Student: Which surface of the target does this binder cover?

Tutor: The target is a bacterial thioredoxin, and the binder, an 86-residue minibinder, lays four strands across a patch of loops and helix. That patch includes a tryptophan, a methionine, several isoleucines and a number of charged side chains, mostly acidic. All the structures and outcomes we discuss are computed predictions, not measurements.

Student: The target sequence is: MIQLESEQQFKDLKNDNTVFLFSANWCGDCRVIEPGLPELEEKYSQFKFVKVDRDEFIDLAIEHDIMGIPSFLVFQDGKQVGSYIGKERKTIEQIDTFLSQF

The starting binder is: DIIVAMIAVDVTRGIVRAKVLESEEYKRIIKEKLDELKKNITRENAARILGELINIFRNKGINSPLVIQEEGDHLTFLVRFYRLHQ

Predicted complex (target, then binder):
């Protein structure tokens, strides 16, 4: 999974079909889903998957209502088409169901 | 829902961030309280200052869900201020 390197990169990637995962290394719920993410990336290969370190990019997190982690934002054709936001535990099955609507 | 503001306090790194979308009055209220918090960013001060903001905005009919994300020695407070669209 590509890791975001700058706010400019985020602006550029919003113009593509991109799934942003807001995460942090200290986040246990974030680590729990990591083993299942490669399968989701393959299943939803129409999207680029980009990890955003919430601590490094806290201004972006605020701008996009990231009220906890792990959280997902989905962009299609330059528009935000969905979000799955909150600190509550998310399972790979729940994330799969969320992504399937796009 | 109409988003009024969002505040993030990262106690571990000593960072306070806010985005205020409405109004000059609300921006002033939030700035005053967060300027006080920035003088000493601790769990206790974050909880107190954000609690004061939540009470102020509740009296104005603004909903203020608070999320506290804590794991190990990492601690973040997140507050979203919004009102129902009417």
């Amino acid at each position: 999974m590509i890791q975001l390197e700058s706010e400019q990169q985020f602006k550029d990637l919003k113009n593509d079909n991109t799934v942003f995962l807001f995460s942090a290394n200290w986040c246990g719920d974030c680590r729990v889903i990591e083993p299942g993410l490669p399968e989701l990336e393959e299943k939803y290969s129409q999207f680029k998957f980009v990890k955003v370190d919430r601590d490094e990019f806290i201004d972006l997190a605020i701008e996009h209502d990231i009220m906890g982690i792990p959280s997902f934002l989905v962009f299609q054709d330059g528009k935000q088409v969905g979000s799955y936001i909150g600190k509550e535990r998310k399972t790979i099955e729940q994330i799969d169901t969320f992504l399937s609507q796009f | 829902d109409i988003i009024v503001a969002m505040i993030a306090v990262d106690v571990t790194r000593g960072i306070v961030r806010a985005k205020v979308l409405e109004s000059e009055e609300y921006k002033r209220i939030i700035k005053e309280k967060l300027d006080e918090l920035k003088k000493n960013i601790t769990r206790e001060n974050a909880a107190r200052i954000l609690g004061e903001l939540i009470n102020i905005f509740r009296n104005k009919g603004i909903n203020s869900p608070l999320v506290i994300q804590e794991e190990g020695d990492h601690l973040t407070f997140l507050v979203r201020f919004y009102r129902l669209h009417q």

I'll call the best design so far the parent sequence. How does a binder mutant with Q69E and L78A stack up against it?

Tutor: It is predicted to fall far behind. In the parent, Q69 on strand 3 rests against the target's W26 and hydrogen-bonds to the backbone of its I69, while L78 on strand 4 touches target M67. The mutant has no reliable bound structure, and the two substitutions can't be judged separately.

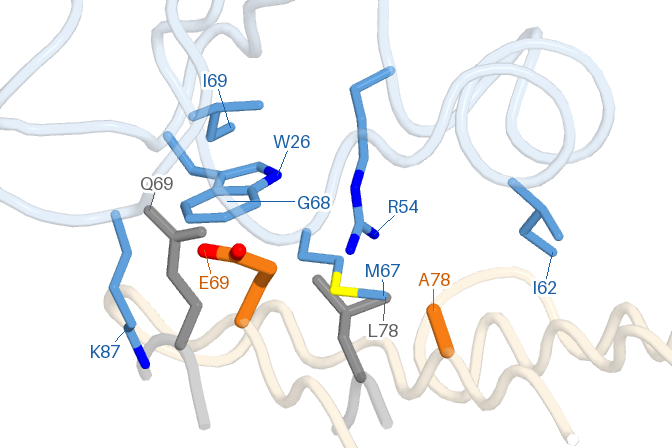
Q69E and L78A near target W26, M67 and I69, with old side chains gray, new ones orange and target residues blue. These views use one predicted model apiece and draw its polar contacts as dashes; only those that persist from model to model count as bonds in the text.

Student: What impact do A18S and R80F have on binding strength?

Tutor: Predicted strength decreases sharply. Binder A18 on strand 2 makes no consistent contact, and R80 on strand 4 lies against target M67. This mutant can't be placed with confidence either, so the fault could lie with either substitution or both.

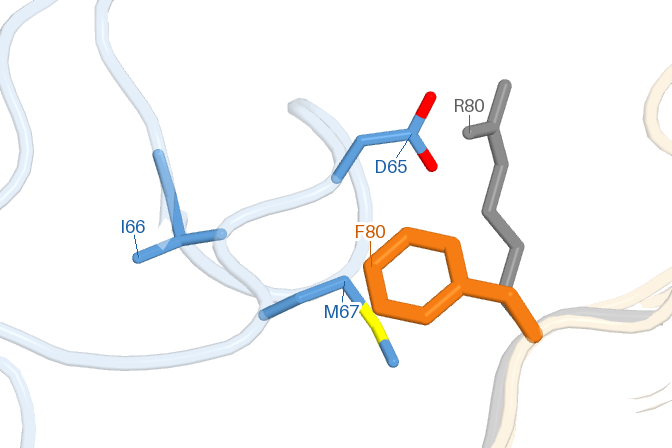
R80F, laid onto the parent's pose, beside target D65, I66 and M67.

Student: Does binding rise after I15R?

Tutor: No, it is predicted to fall. Binder I15 on strand 2 has no stable contact with the target in the parent, and the mutant's placement is uncertain, so the contacts don't explain the loss.

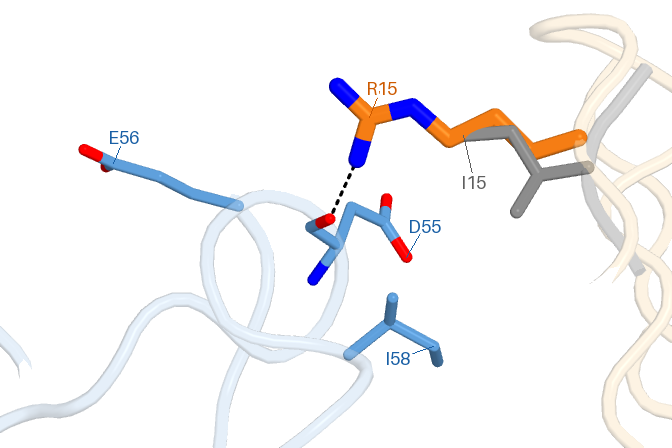
I15R near target D55, E56 and I58.

Student: Tighter or looser after Q69R with E71L?

Tutor: Much looser, by prediction. Besides replacing the glutamine, this removes E71 on strand 3, which touches target W26 and C27, hydrogen-bonds to the backbone of G28 and forms a salt bridge with R31. Losing those polar contacts could be costly, but there is no dependable mutant structure to check.

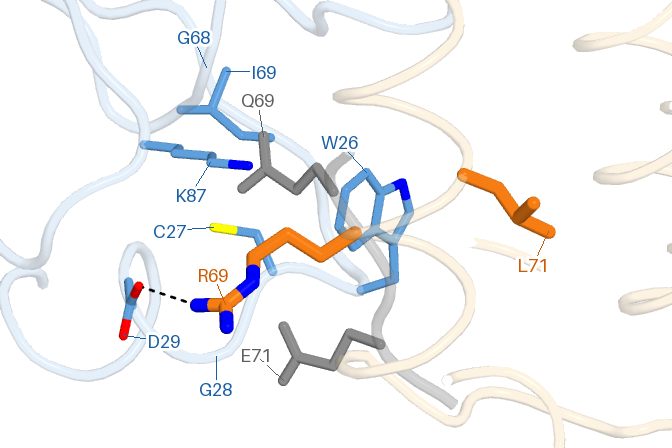
Q69R and E71L near target W26, C27, G28 and I69.

Student: How does M6K compare with the parent sequence?

Tutor: It comes out ahead in predicted binding and is carried forward. On strand 1, M6 sat against target I62, D65, I66 and M67. The lysine still touches I62 and D65, and adds a salt bridge to D65 and hydrogen bonds to the backbone of target I62 and E63. A positive tip probably suits this acidic helix end, where backbone carbonyls are available.

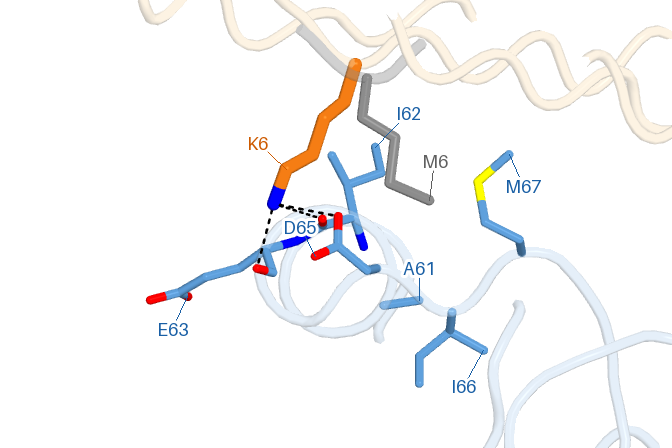
M6K beside target I62, E63 and D65.

Student: What does P65I do to binding strength?

Tutor: Computed strength increases, so P65I joins M6K in the parent sequence. At this strand 3 position, both residues only graze target M67, so contacts don't account for the gain. Isoleucine generally suits a strand better than proline, which may help the binder hold its shape.

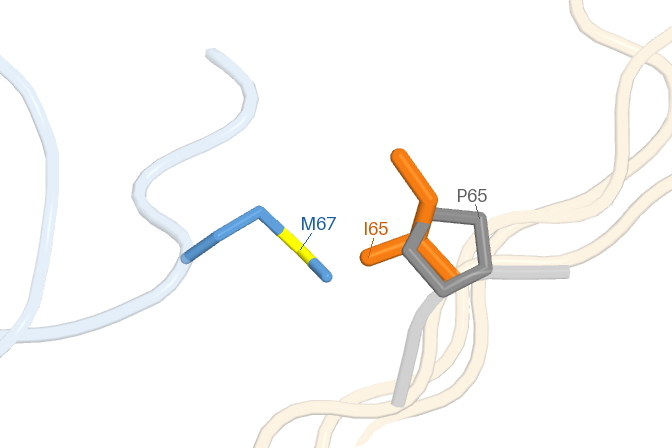
P65I near target M67.

Student: Does binding go up with E71D?

Tutor: No, it is predicted to stay flat, and E71 remains. The shorter acid loses target C27 but keeps the contact with W26 and the hydrogen bond to the G28 backbone. Binder R80 also gains a salt bridge with target D65. Either carboxylate appears to serve.

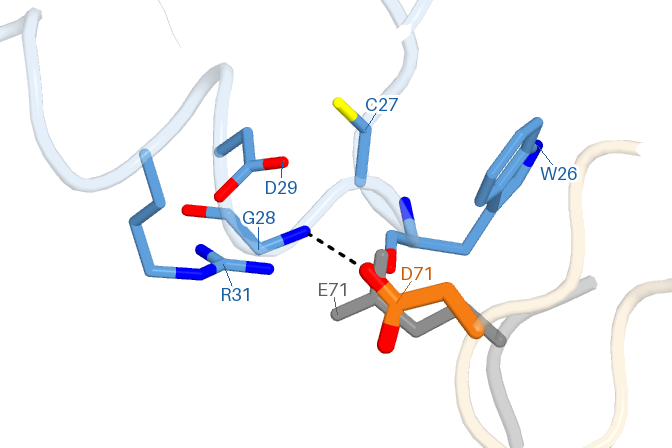
E71D beside target W26, C27 and G28.

Student: Is binding tighter or looser with E71M?

Tutor: It is modelled as far looser. Methionine touches target W26 and G28, but the hydrogen bond to G28 is gone. Binder R80 gains the same salt bridge as with aspartate, so the contrast suggests that the hydrogen bond is what matters here.

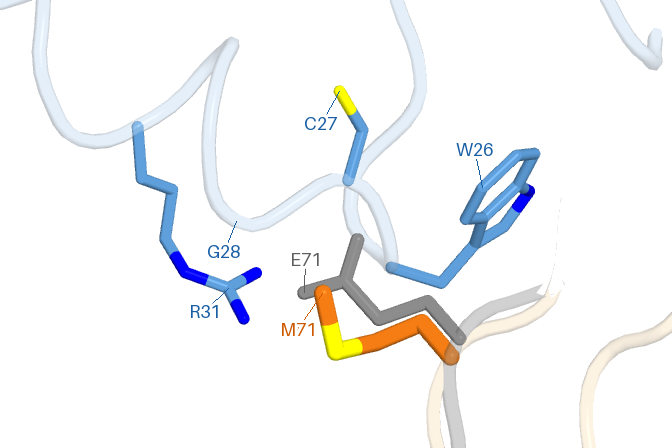
E71M beside target W26, C27 and G28.

Student: Where does Q69Y stand against the parent?

Tutor: Far behind in predicted binding. Tyrosine keeps the contacts with target W26 and K87 and the hydrogen bond to the I69 backbone, and it also presses against G68 and I69. Those contacts don't explain the drop, though the ring may be too bulky to sit comfortably against this loop.

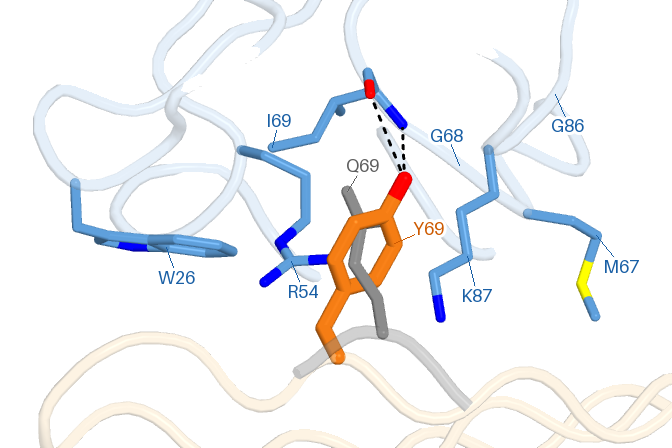
Q69Y among target W26, G68, I69 and K87.

Student: How does V79M affect binding strength?

Tutor: Predicted strength is essentially unaffected, so V79 stays. At this strand 4 position, valine and methionine both merely brush target M67.

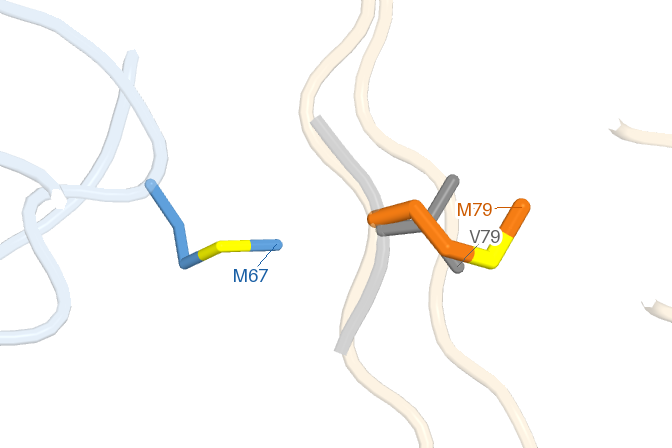
V79M near target M67.

Student: Does T76K raise binding?

Tutor: No, computed binding falls steeply. T76 on strand 4 hydrogen-bonds to target R54. Lysine gains a salt bridge with target D55 but puts its positive charge beside R54. Meanwhile binder Q69 hydrogen-bonds to R54 and lets go of target W26 and I69. Repulsion and that rearrangement probably outweigh the new bridge.

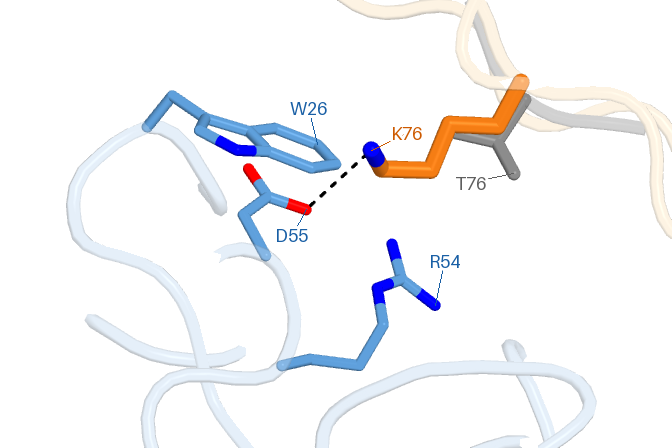
T76K near target W26, R54 and D55.

Student: Tighter or looser after V79F?

Tutor: Much looser, in the prediction. Like valine, phenylalanine hardly reaches target M67, and a new contact between binder A8 and target I58 offers no explanation. Since methionine is tolerated, perhaps the rigid ring disturbs the binder's own packing.

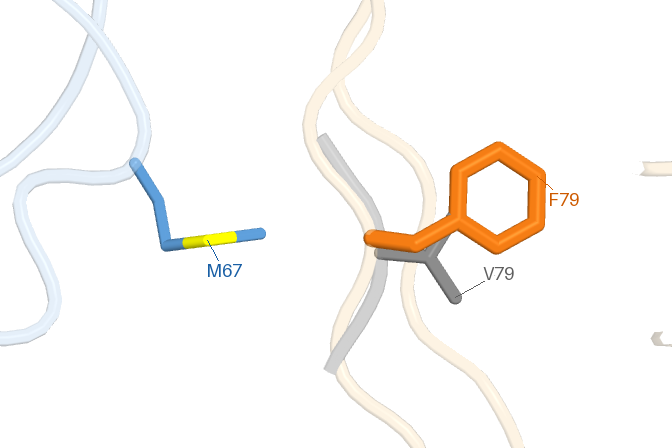
V79F near target M67.

Student: How does the mutant with T76F and L78A stack up?

Tutor: It is predicted to be ahead, and both substitutions enter the parent sequence. F76 trades the hydrogen bond to target R54 for packing against R54 and I58, while A78 still touches target M67. Binder A8 and R17 gain contact with I58, and R80 with target D65, although K6 loses its salt bridge. Better nonpolar packing may explain the gain, but this mutant alone can't divide the credit.

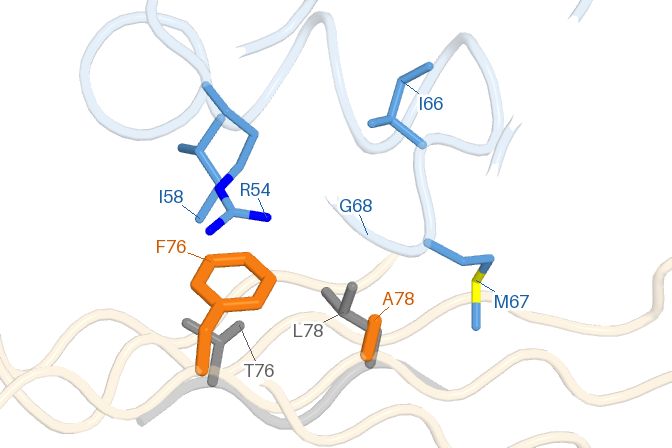
T76F and L78A near target R54, I58 and M67.

Student: What is the impact of H74F together with R80V?

Tutor: A large decrease in expected binding strength. On strand 4, F74 touches target W26 as histidine did. V80 keeps target M67 but loses the arginine's contact and salt bridge with D65, while binder K6 regains its own bridge there. Losing the arginine is a plausible cause, though H74F may contribute.

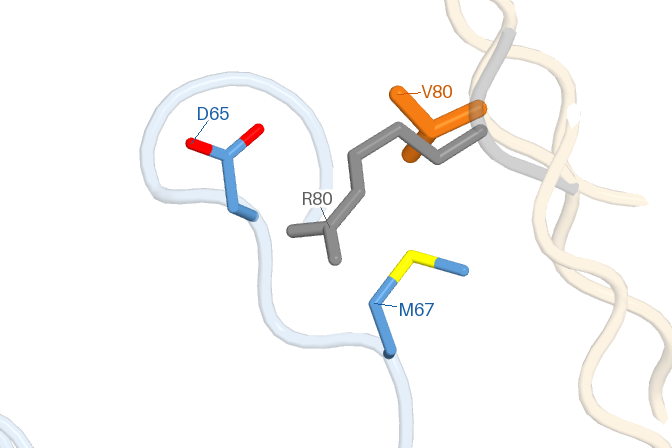
R80V beside target D65 and M67.

Student: Does binding rise with F76L?

Tutor: No, it is predicted to fall. Leucine keeps target R54 and picks up W26, and binder I65 settles against target M67, but position 76 no longer touches target I58. That reach seems to be part of the ring's value.

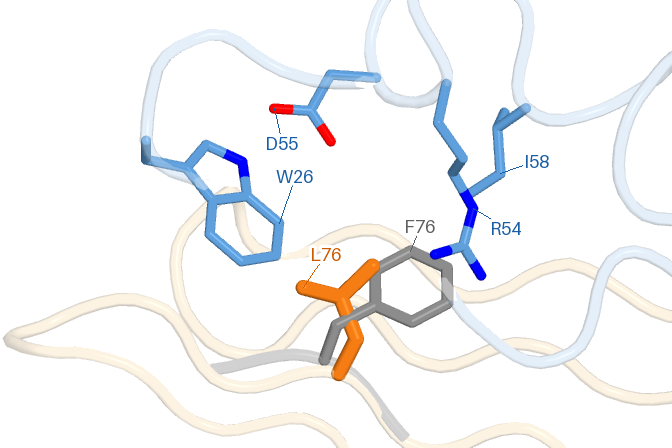
F76L among target W26, R54 and I58.

Student: Does K19R make binding tighter or looser?

Tutor: Neither, really, as modelled, and K19 stays. This strand 2 lysine forms a salt bridge with target E63, whereas arginine leans on target I62, and binder R80 loses some packing against target D65. The changes seem roughly to cancel.

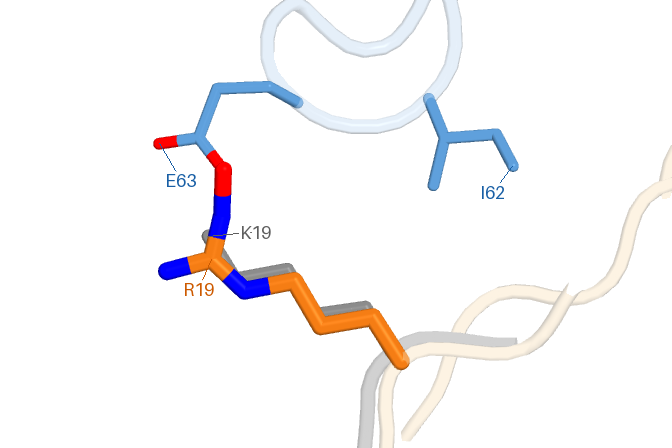
K19R beside target I62 and E63.

Student: How does I68Q fare against the parent sequence?

Tutor: Roughly level in predicted binding, so I68 is retained. This strand 3 residue hydrogen-bonds to target K87 through its own backbone, and glutamine does the same, which probably explains why the swap matters little.

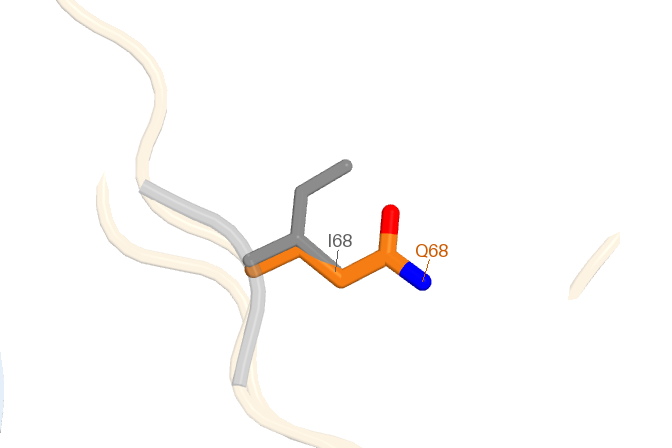
I68Q, with no target residue close enough to be drawn.

Student: What happens to binding strength with F76T?

Tutor: The prediction is a large decrease. Threonine scarcely reaches target W26 and R54, and binder positions 76, 8 and 17 all lose target I58. Because A78 is still present, this reversal isolates the phenylalanine and suggests that it drove the earlier paired gain.

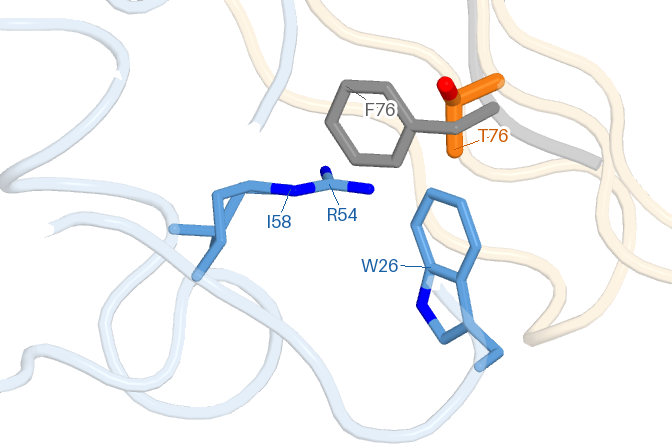
F76T near target W26, R54 and I58.

Student: Does binding rise after A8Y?

Tutor: Yes, it is predicted to rise, and the substitution is kept. On strand 1, alanine touched only target I58 and I62. Tyrosine also reaches A61, I66 and M67, and hydrogen-bonds to the backbone of the last two. Binder R17 loses target I62 and Q69 loses target K87, but a ring that fills a nonpolar patch and anchors its hydroxyl apparently more than compensates.

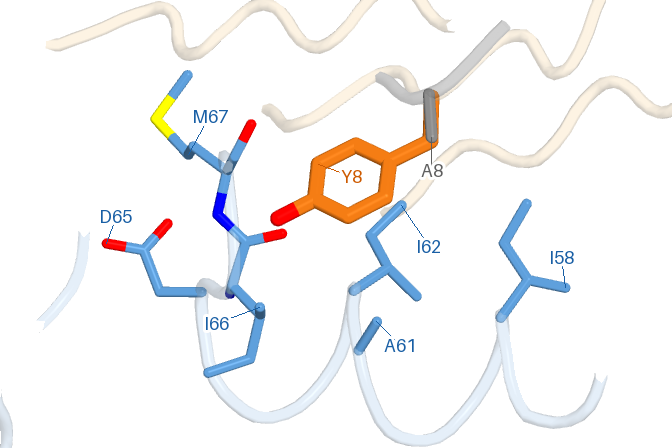
A8Y among target I58, A61, I62, I66 and M67.

Student: Which design is best overall?

Tutor: The one carrying M6K, A8Y, P65I, T76F and L78A. It is predicted to bind far better than the starting binder, and its interface is modelled with confidence. Its sequence is: DIIVAKIYVDVTRGIVRAKVLESEEYKRIIKEKLDELKKNITRENAARILGELINIFRNKGINSILVIQEEGDHLFFAVRFYRLHQ

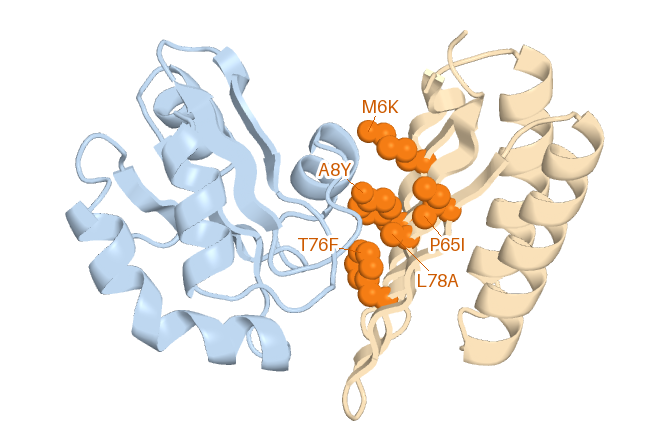
The final complex, with the target pale blue, the binder pale orange and side chains that differ from the start as orange spheres.

Student: So what does this target want from a binder?

Tutor: The predictions favor aromatic rings around target I58: tyrosine at binder position 8, reaching across to the backbone of target I66 and M67, and phenylalanine at 76, spanning target R54 and I58. Along the acidic edge formed by target D59, E63 and D65, they favor lysine over methionine at binder position 6, and the best design keeps salt bridges from its R17, K19 and R80.

Near target W26, they favor polar side chains that hydrogen-bond to the target's backbone, namely glutamine at binder position 69 and either acid at 71. Isoleucine is preferred to proline at 65, possibly for the strand's sake.

They disfavor methionine at binder position 71, tyrosine at 69, phenylalanine at 79 and arginine at 15. At 76, they argue against both smaller side chains that miss target I58 and a lysine beside target R54.